How does an antibody grip a surface where charged side chains, exposed backbone and oily patches lie side by side? Binding strips water from all of them, and any polar group that ends up buried needs a new partner. That is the problem posed by this site, made mostly of loops, on rare lipoprotein A from Hyphomicrobiales.

Target sequence: MNPSAMTAAHKTLPLGSKIRVTNQRNGKTIIVRINDRGPFIRGRVLDLSKGAASQLGFIQSGHTNVCFEKIN

Starting antibody Fv: VH: QVQLVQSGAEVKKPGSSVKVSCKASGGNFNLDLLSWVRQAPGQGLEYLGYIIPVFDTANYNEKFKGRVTITADKSTSTAYMELSSLRSEDTAVYYCAREQVSFNNGYPDNMVWGQGTMVTVSS VL: DVVMTQSPLSLPVTLGQPASISCRSSQSLVDSYGDTYLNWFQQRPGQSPRRLIYKVSNRDSGVPDRFSGSGSGTDFTLKISRVEAEDVGVYYCMQDIQETATFGQGTKLEIK

Co-folded model of the target and the binder:
């Protein structure tokens, strides 16, 4: 996965699909293209590329309850 | 504050089905990870599966292949677990549990459990 | 499926003394980020389960600091530094690195 690309992994959405992801804590919104499968870990719904996560303002502080998103 | 209230106890005959409800209040139901876990009398915990309402995706423990269906109604913030072809060994307390979904390697929030629903399967 | 094996299954403890519960997984619980997906739950008599610890050593909010978790790879430990009467119950480890979580058999903690 290219860390700078605006991409994500999803279990089942068609590859090439575009989705809108909103961080509900900070209100930031990005659009990502699905280019990979997974993650297959319980409760993990998307793996954003590093660039996408950075633009969304996603913080790896150990508290996922501070990071929300909406999907179109 | 998130709360989960489950439907009442049920007595069922072998071969029938049961559908247990789990109503959520507080929080954002669409972005919840809603799990179902059961516990037979005097025994340990057994994971049945989950649903994530925003994606309308469910995942099931393969042990229950074809017998369990997990659904969600976003308009009422209610998750359901249906278990078909009931056997006496399905007698258990059925719990729903909730936490928020995660992204990348983020941490989960505090987990909330329903009060449990006793399902008794007897002839 | 990942098999989770706890020992001991029964743990009588004198009030005020430490307690230790072991959990072993049949395979690594480490993901590609280096995080380890091992959790500990407490179930007091007549109550729903409660998560105590996630990702090996992180206490959930409101969990007393006398509870601590440690371990790596496939071997994990829950410790209670000083057992209190309210700690009576059954303790479960759980993996959630896969989509289907699995629990250990449970360890029943009793005051002797």

All structures and binding outcomes here are computed predictions, not measurements. Residues are numbered sequentially along each chain, not by an antibody scheme. Each variant is built on and compared with the reference, the best design so far.

## Variant 1

Heavy-chain Phe55 rests on target His10 and Val45. Light-chain Asp31 and Tyr37 both touch target Ile41 and hold Arg44, by salt bridge and hydrogen bond respectively. If we introduce heavy-chain Phe55→Val with light-chain Asp31→Phe and Tyr37→Glu, does predicted binding go down?

Result: Yes, predicted binding drops. No reliable pose emerges, so lost packing and poorer pairing with target Arg44 are only possible causes.

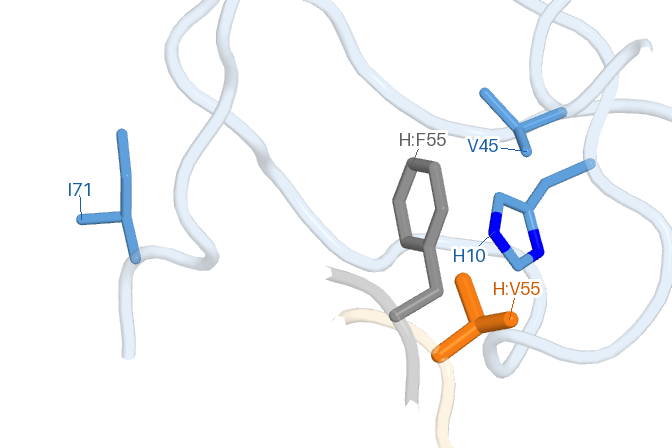
Heavy-chain Phe55→Val, with the old side chain gray, the new one orange, and target His10, Val45 and Ile71 blue. Dashes in these pictures mark polar contacts in a single prediction; the text goes by what most predictions agree on, which may be fewer bonds.

## Variant 2

Heavy-chain Glu99 forms a salt bridge with target Arg42, while heavy-chain Gln100 grazes target Thr64 and Asn65. With Glu99→Asp and Gln100→Lys, is the variant expected to hold on more tightly?

Result: Seemingly not; its modelled grip stays similar, and the reference stands. The shorter Asp99 keeps the bridge and Lys100 only brushes target Asn65, which probably explains the tie.

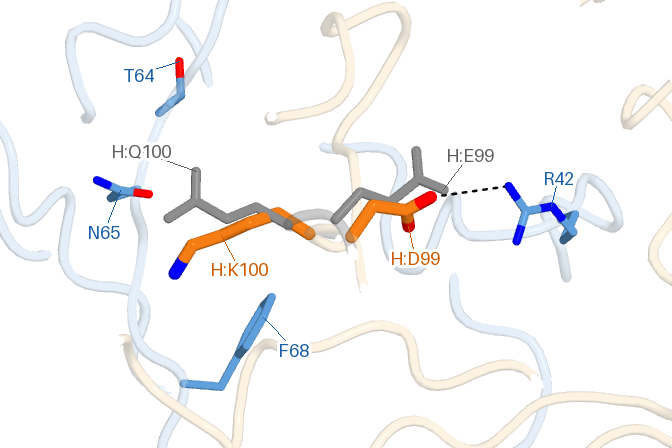
Heavy-chain Glu99→Asp and Gln100→Lys with target Arg42, Thr64, Asn65 and Phe68.

## Variant 3

Heavy-chain Gln100 skims target Thr64 and Asn65, and heavy-chain Asp109 has no lasting target contact. Should a variant with Gln100→Lys and Asp109→Pro bind worse than the reference?

Result: No, it is predicted to bind about the same, and is not kept. Neither new residue settles against the target, so little seems to be gained or lost.

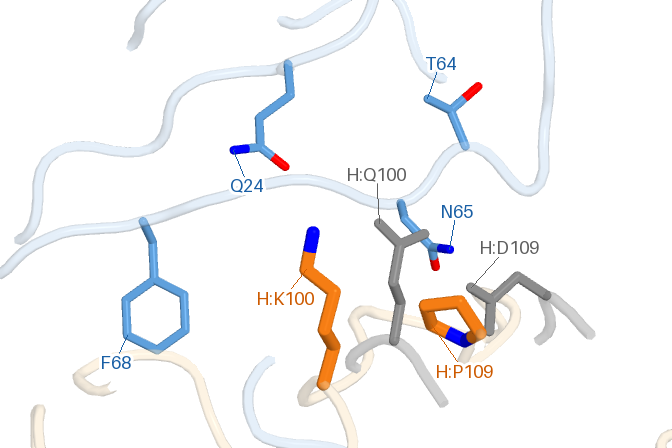
Heavy-chain Gln100→Lys and Asp109→Pro with target Gln24, Thr64, Asn65 and Phe68.

## Variant 4

Heavy-chain Ser35 hydrogen-bonds to target Arg42, while heavy-chain Asp109 lacks a steady target partner. Do Ser35→Asp and Asp109→Glu make the modelled binder less effective?

Result: Yes, it is predicted to be less effective. Its pose is too uncertain to explain why, though another acid may fit poorly around target Arg42, which already has acidic partners.

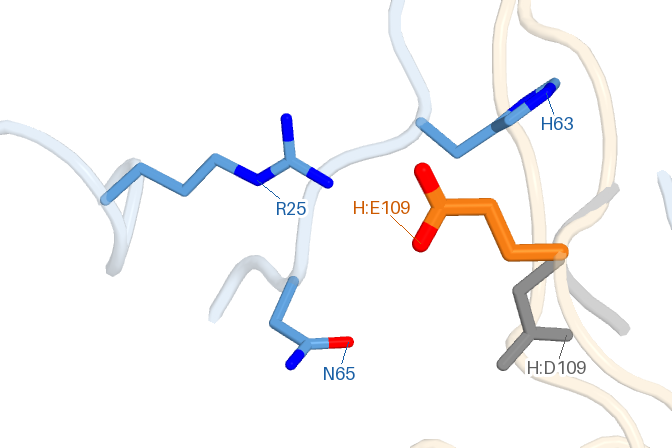
Heavy-chain Asp109→Glu with target Arg25, His63 and Asn65.

## Variant 5

Heavy-chain Leu31 touches target Phe68, and light-chain Tyr33 lies against target Arg44. Light-chain Glu99 contacts target Phe40 and pairs with Lys11. Would heavy-chain Leu31→Phe with light-chain Tyr33→Asn and Glu99→Phe strengthen the predicted grip?

Result: No, the computed grip weakens sharply. There is no dependable structure to inspect. Removing the charge opposite target Lys11 may hurt, but any of the swaps could contribute.

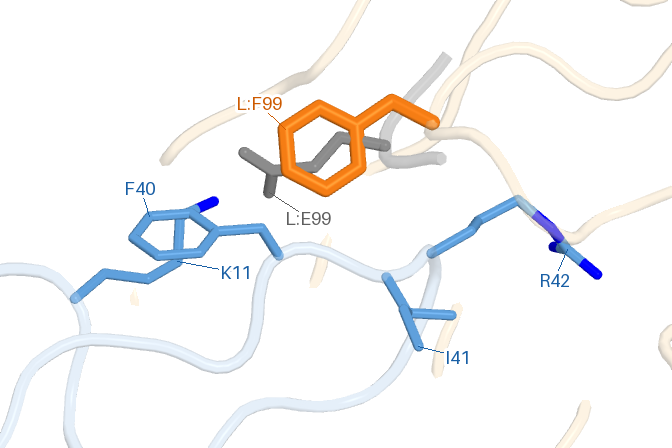
Light-chain Glu99→Phe with target Lys11, Phe40, Ile41 and Arg42.

## Variant 6

In CDR-H3, the third heavy-chain binding loop, Ser102 pairs backbone to backbone with target Gly43 and Val45, and its hydroxyl bonds to the Gly43 backbone. If we introduce Ser102→Thr, does predicted binding go down?

Result: No, predicted binding goes up, and this becomes the reference. Thr102 makes the same hydrogen bonds, so contacts do not explain the gain. Its branched side chain may favor the extended backbone shape that such pairing uses.

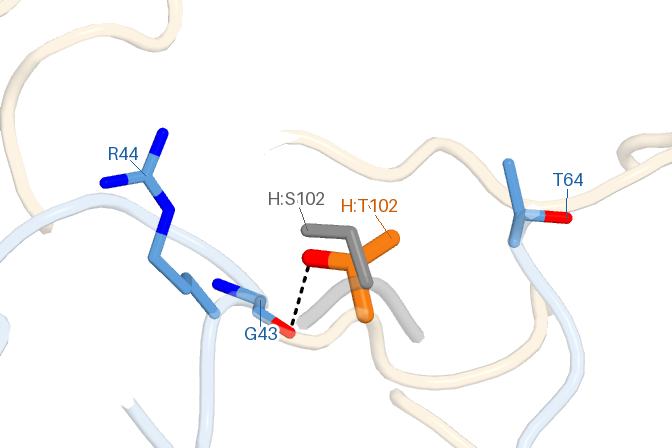
Heavy-chain Ser102→Thr with target Gly43, Arg44 and Thr64.

## Variant 7

Heavy-chain Leu31 now rests on target Cys67 and Phe68, and heavy-chain Phe103 on target Val45, Leu46, Val66 and Phe68. With Leu31→Ile and Phe103→Lys, is the variant expected to hold on more tightly?

Result: Seemingly not; its modelled grip loosens. The pose shifts, Ile31 only grazes target Gln24, and Lys103 finds no steady contact. Heavy-chain Ile52 and Val101 also leave target Val45. The likeliest cause is the cost of burying a charge in an oily patch.

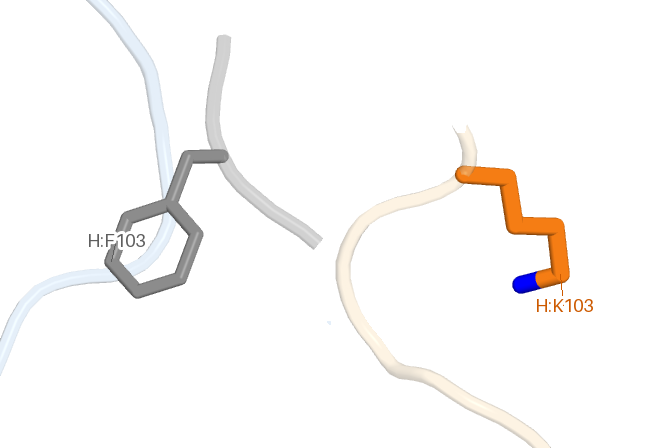
Heavy-chain Phe103→Lys, with the old binder laid onto the new pose.

## Variant 8

Heavy-chain Leu33 lies against target Arg42 and Gly43, heavy-chain Thr102 bonds to target Gly43 and Val45, and heavy-chain Tyr107 brushes target His63. Should a variant with Leu33→Gln, Thr102→Glu and Tyr107→Leu bind worse than the reference?

Result: Yes, it is predicted to bind far worse. It cannot be placed reliably on the target. Losing both packing and a hydroxyl beside target Gly43 is one plausible reason.

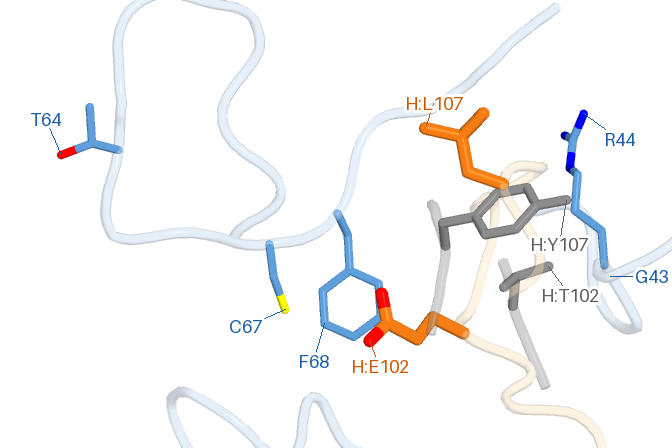
Heavy-chain Thr102→Glu and Tyr107→Leu with target Gly43, Arg44, Thr64, Cys67 and Phe68.

## Variant 9

Light-chain Tyr33 lies against target Arg44. Does Tyr33→His make the modelled binder less effective?

Result: Yes, it is predicted to be less effective. His33 only skims target Arg44 and Asp47, and a new hydrogen bond from heavy-chain Asn105 to target Arg44 does not compensate. Tyrosine's larger ring probably gives the arginine a better surface to rest on.

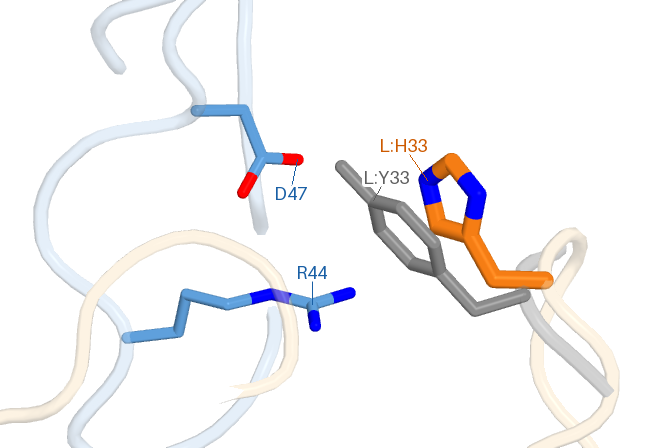
Light-chain Tyr33→His with target Arg44 and Asp47, the old binder laid onto the new pose.

## Variant 10

Heavy-chain Gln100 grazes target Asn65, and heavy-chain Phe103 covers target Val45, Leu46, Val66 and Phe68. Would Gln100→Lys and Phe103→Ile strengthen the predicted grip?

Result: Yes, computed binding strengthens greatly, and both swaps enter the reference. Ile103 gives up target Val45 but adds Leu48 and Phe58. Heavy-chain Thr102 and Tyr107 gain contact with target Thr64, while heavy-chain Asn104 loses a bond to target Asp47. Lys100 stays peripheral and appeared in two neutral variants, so a better hydrophobic fit by isoleucine is the likelier cause, though it is not tested alone.

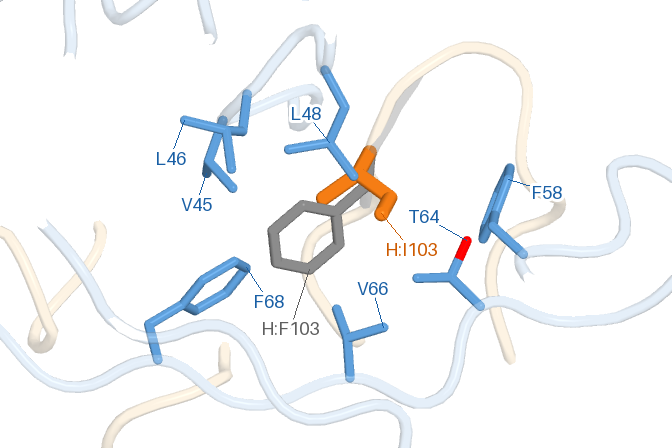
Heavy-chain Phe103→Ile with target Val45, Leu46, Leu48, Phe58, Val66 and Phe68.

## Variant 11

Heavy-chain Asn104 hydrogen-bonds to target Arg44, Leu46 and Leu48 and fits against Asp47, Leu48 and Phe58. Light-chain Asp96 forms a salt bridge with target Arg42. If we introduce Asn104→Ser and Asp96→Glu, does predicted binding go down?

Result: Yes, predicted binding drops steeply. Glu96 keeps the bridge and adds a backbone bond. Ser104 keeps the hydrogen bonds but no longer presses on target Asp47 and Leu48, suggesting it is too small, although Glu96 may share the blame.

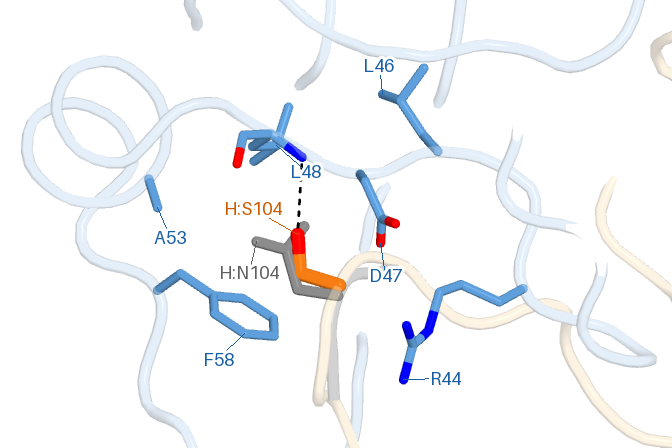
Heavy-chain Asn104→Ser with target Arg44, Leu46, Asp47, Leu48 and Phe58.

## Variant 12

Heavy-chain Asp109 and light-chain Tyr54 both skim target His63, and light-chain Ile97 rests on target Ile41. With Asp109→Ser, Tyr54→Leu and Ile97→Val, is the variant expected to hold on more tightly?

Result: Seemingly yes; its modelled grip tightens, and all three swaps enter the reference. The new residues touch the target faintly at most. Heavy-chain Phe55 gains target Lys70 and light-chain Asp31 gains target Ile41, so the benefit may be indirect. No single swap can be credited.

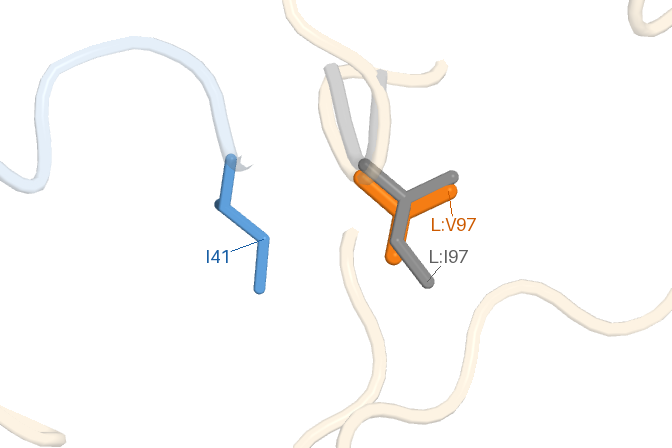
Light-chain Ile97→Val with target Ile41.

## Variant 13

Heavy-chain Asn104 fits against target Asp47, Leu48 and Phe58, while light-chain Val97 grazes target Phe40 and Ile41. Should a variant with Asn104→Gly and Val97→Ile bind worse than the reference?

Result: Yes, it is predicted to bind far worse. Gly104 retains its backbone bonds but loses that packing and the side-chain bond to target Leu48. Ile97 makes the same faint contacts as valine, which points to the missing asparagine side chain as the probable cause.

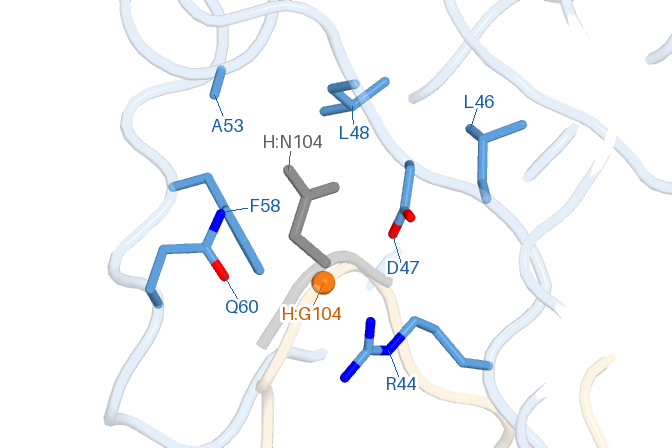
Heavy-chain Asn104→Gly with target Arg44, Leu46, Asp47, Leu48 and Phe58.

## Variant 14

Heavy-chain Asn105 bonds to target Gln60, and heavy-chain Tyr107 covers target Gln60 and Gly62 while its backbone bonds to Thr64. Light-chain Val97 brushes target Phe40 and Ile41. Do Asn105→Gln, Tyr107→Ser and Val97→Tyr make the modelled binder less effective?

Result: Yes, it is predicted to be far less effective. Gln105 and Ser107 lack those hydrogen bonds. Tyr97 rests on target Ile41, but light-chain bonds to target Arg42, Asp47 and Gln60 disappear, suggesting that both chains seat less well.

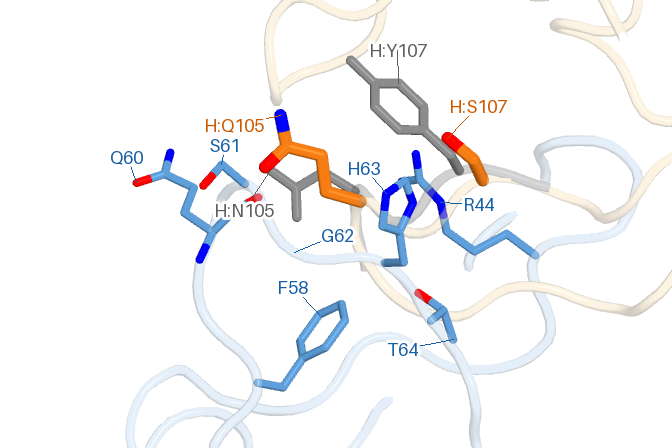
Heavy-chain Asn105→Gln and Tyr107→Ser with target Gln60, Gly62, His63 and Thr64.

## Variant 15

Heavy-chain Thr102 bonds to target Gly43 and Val45 and touches Thr64. Light-chain Tyr33 engages target Arg44 and Asp47, and light-chain Glu99 pairs with target Lys11. Would heavy-chain Thr102→Gln with light-chain Tyr33→His and Glu99→Asp strengthen the predicted grip?

Result: No, the computed grip weakens greatly. Asp99 keeps its salt bridge, but Gln102 loses the side-chain bond to target Gly43 and the Thr64 contact. His33, unfavorable alone in variant 9, hardly reaches target Arg44. These losses probably add up.

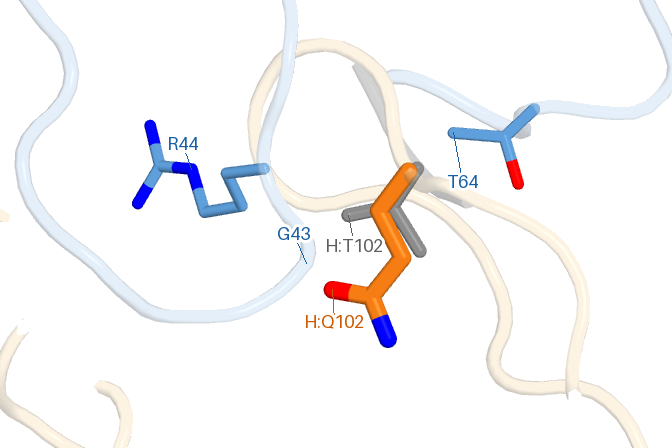
Heavy-chain Thr102→Gln with target Gly43, Arg44 and Thr64.

## Variant 16

Heavy-chain Ser109 just reaches target His63. If we introduce Ser109→Pro, does predicted binding go down?

Result: Yes, predicted binding drops. Pro109 sits more fully against target His63, but heavy-chain Phe55, Thr102 and Asn105 each lose a contact. Proline's rigid ring may constrain the loop. It seemed harmless in variant 3, but there it replaced aspartate in a different loop sequence.

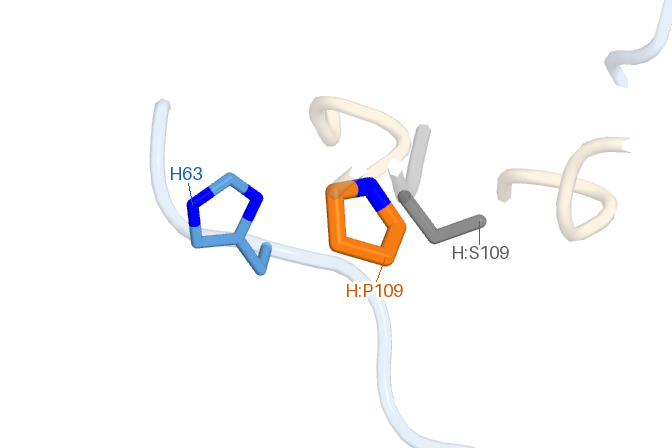
Heavy-chain Ser109→Pro with target His63.

## Variant 17

Heavy-chain Tyr50 hydrogen-bonds to target Lys11 and lies against Arg42. Is the Tyr50→Glu variant expected to hold on more tightly?

Result: Seemingly not; its modelled grip loosens sharply. Glu50 gains a salt bridge to target Arg42 but loses the Lys11 bond, and contacts elsewhere with target Gln60 and Lys70 fall away. Another acid probably offers this already paired arginine less than the aromatic ring does.

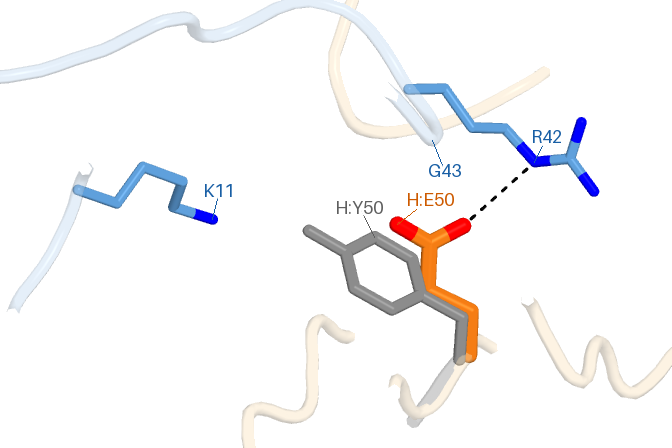
Heavy-chain Tyr50→Glu with target Lys11, Arg42 and Gly43.

## What the predictions favor

Variant 12 is the best overall, with a confidently modelled interface and far better predicted binding than the start. It carries heavy-chain Gln100→Lys, Ser102→Thr, Phe103→Ile and Asp109→Ser, plus light-chain Tyr54→Leu and Ile97→Val.

Final sequence: VH: QVQLVQSGAEVKKPGSSVKVSCKASGGNFNLDLLSWVRQAPGQGLEYLGYIIPVFDTANYNEKFKGRVTITADKSTSTAYMELSSLRSEDTAVYYCAREKVTINNGYPSNMVWGQGTMVTVSS VL: DVVMTQSPLSLPVTLGQPASISCRSSQSLVDSYGDTYLNWFQQRPGQSPRRLILKVSNRDSGVPDRFSGSGSGTDFTLKISRVEAEDVGVYYCMQDVQETATFGQGTKLEIK

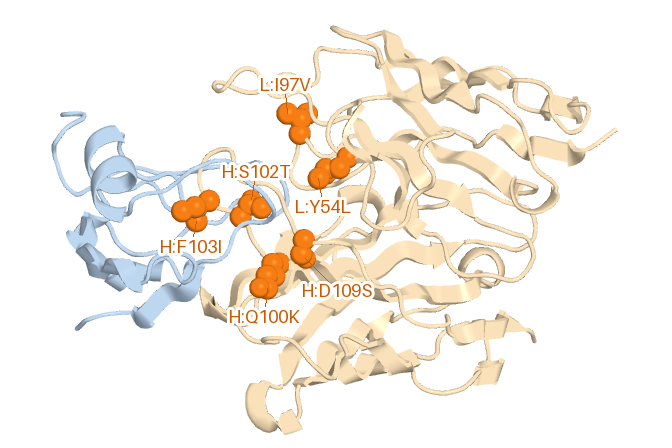
The final complex, target pale blue and binder pale orange, with side chains that differ from the start as orange spheres.

The predictions favor a CDR-H3 that pairs with the target's backbone and fills the oily patch beside it. That means threonine at heavy-chain 102, a branched hydrophobe such as isoleucine at 103, and asparagine at 104 for both packing and hydrogen bonding. Heavy-chain Asn105 and Tyr107 extend the interface to target Gln60 and Thr64.

Around target Lys11, Arg42 and Arg44, they favor a mix of acids (heavy-chain 99; light-chain 31, 96 and 99) and tyrosines (heavy-chain 50; light-chain 33 and 37). They argue against trading heavy-chain Tyr50 for an acid, light-chain Tyr33 for a smaller ring, or heavy-chain Ser109 for proline. Less certainly, because those swaps came in groups, they also disfavor a long side chain at heavy-chain 102, a charge at 103 and a smaller residue at 104.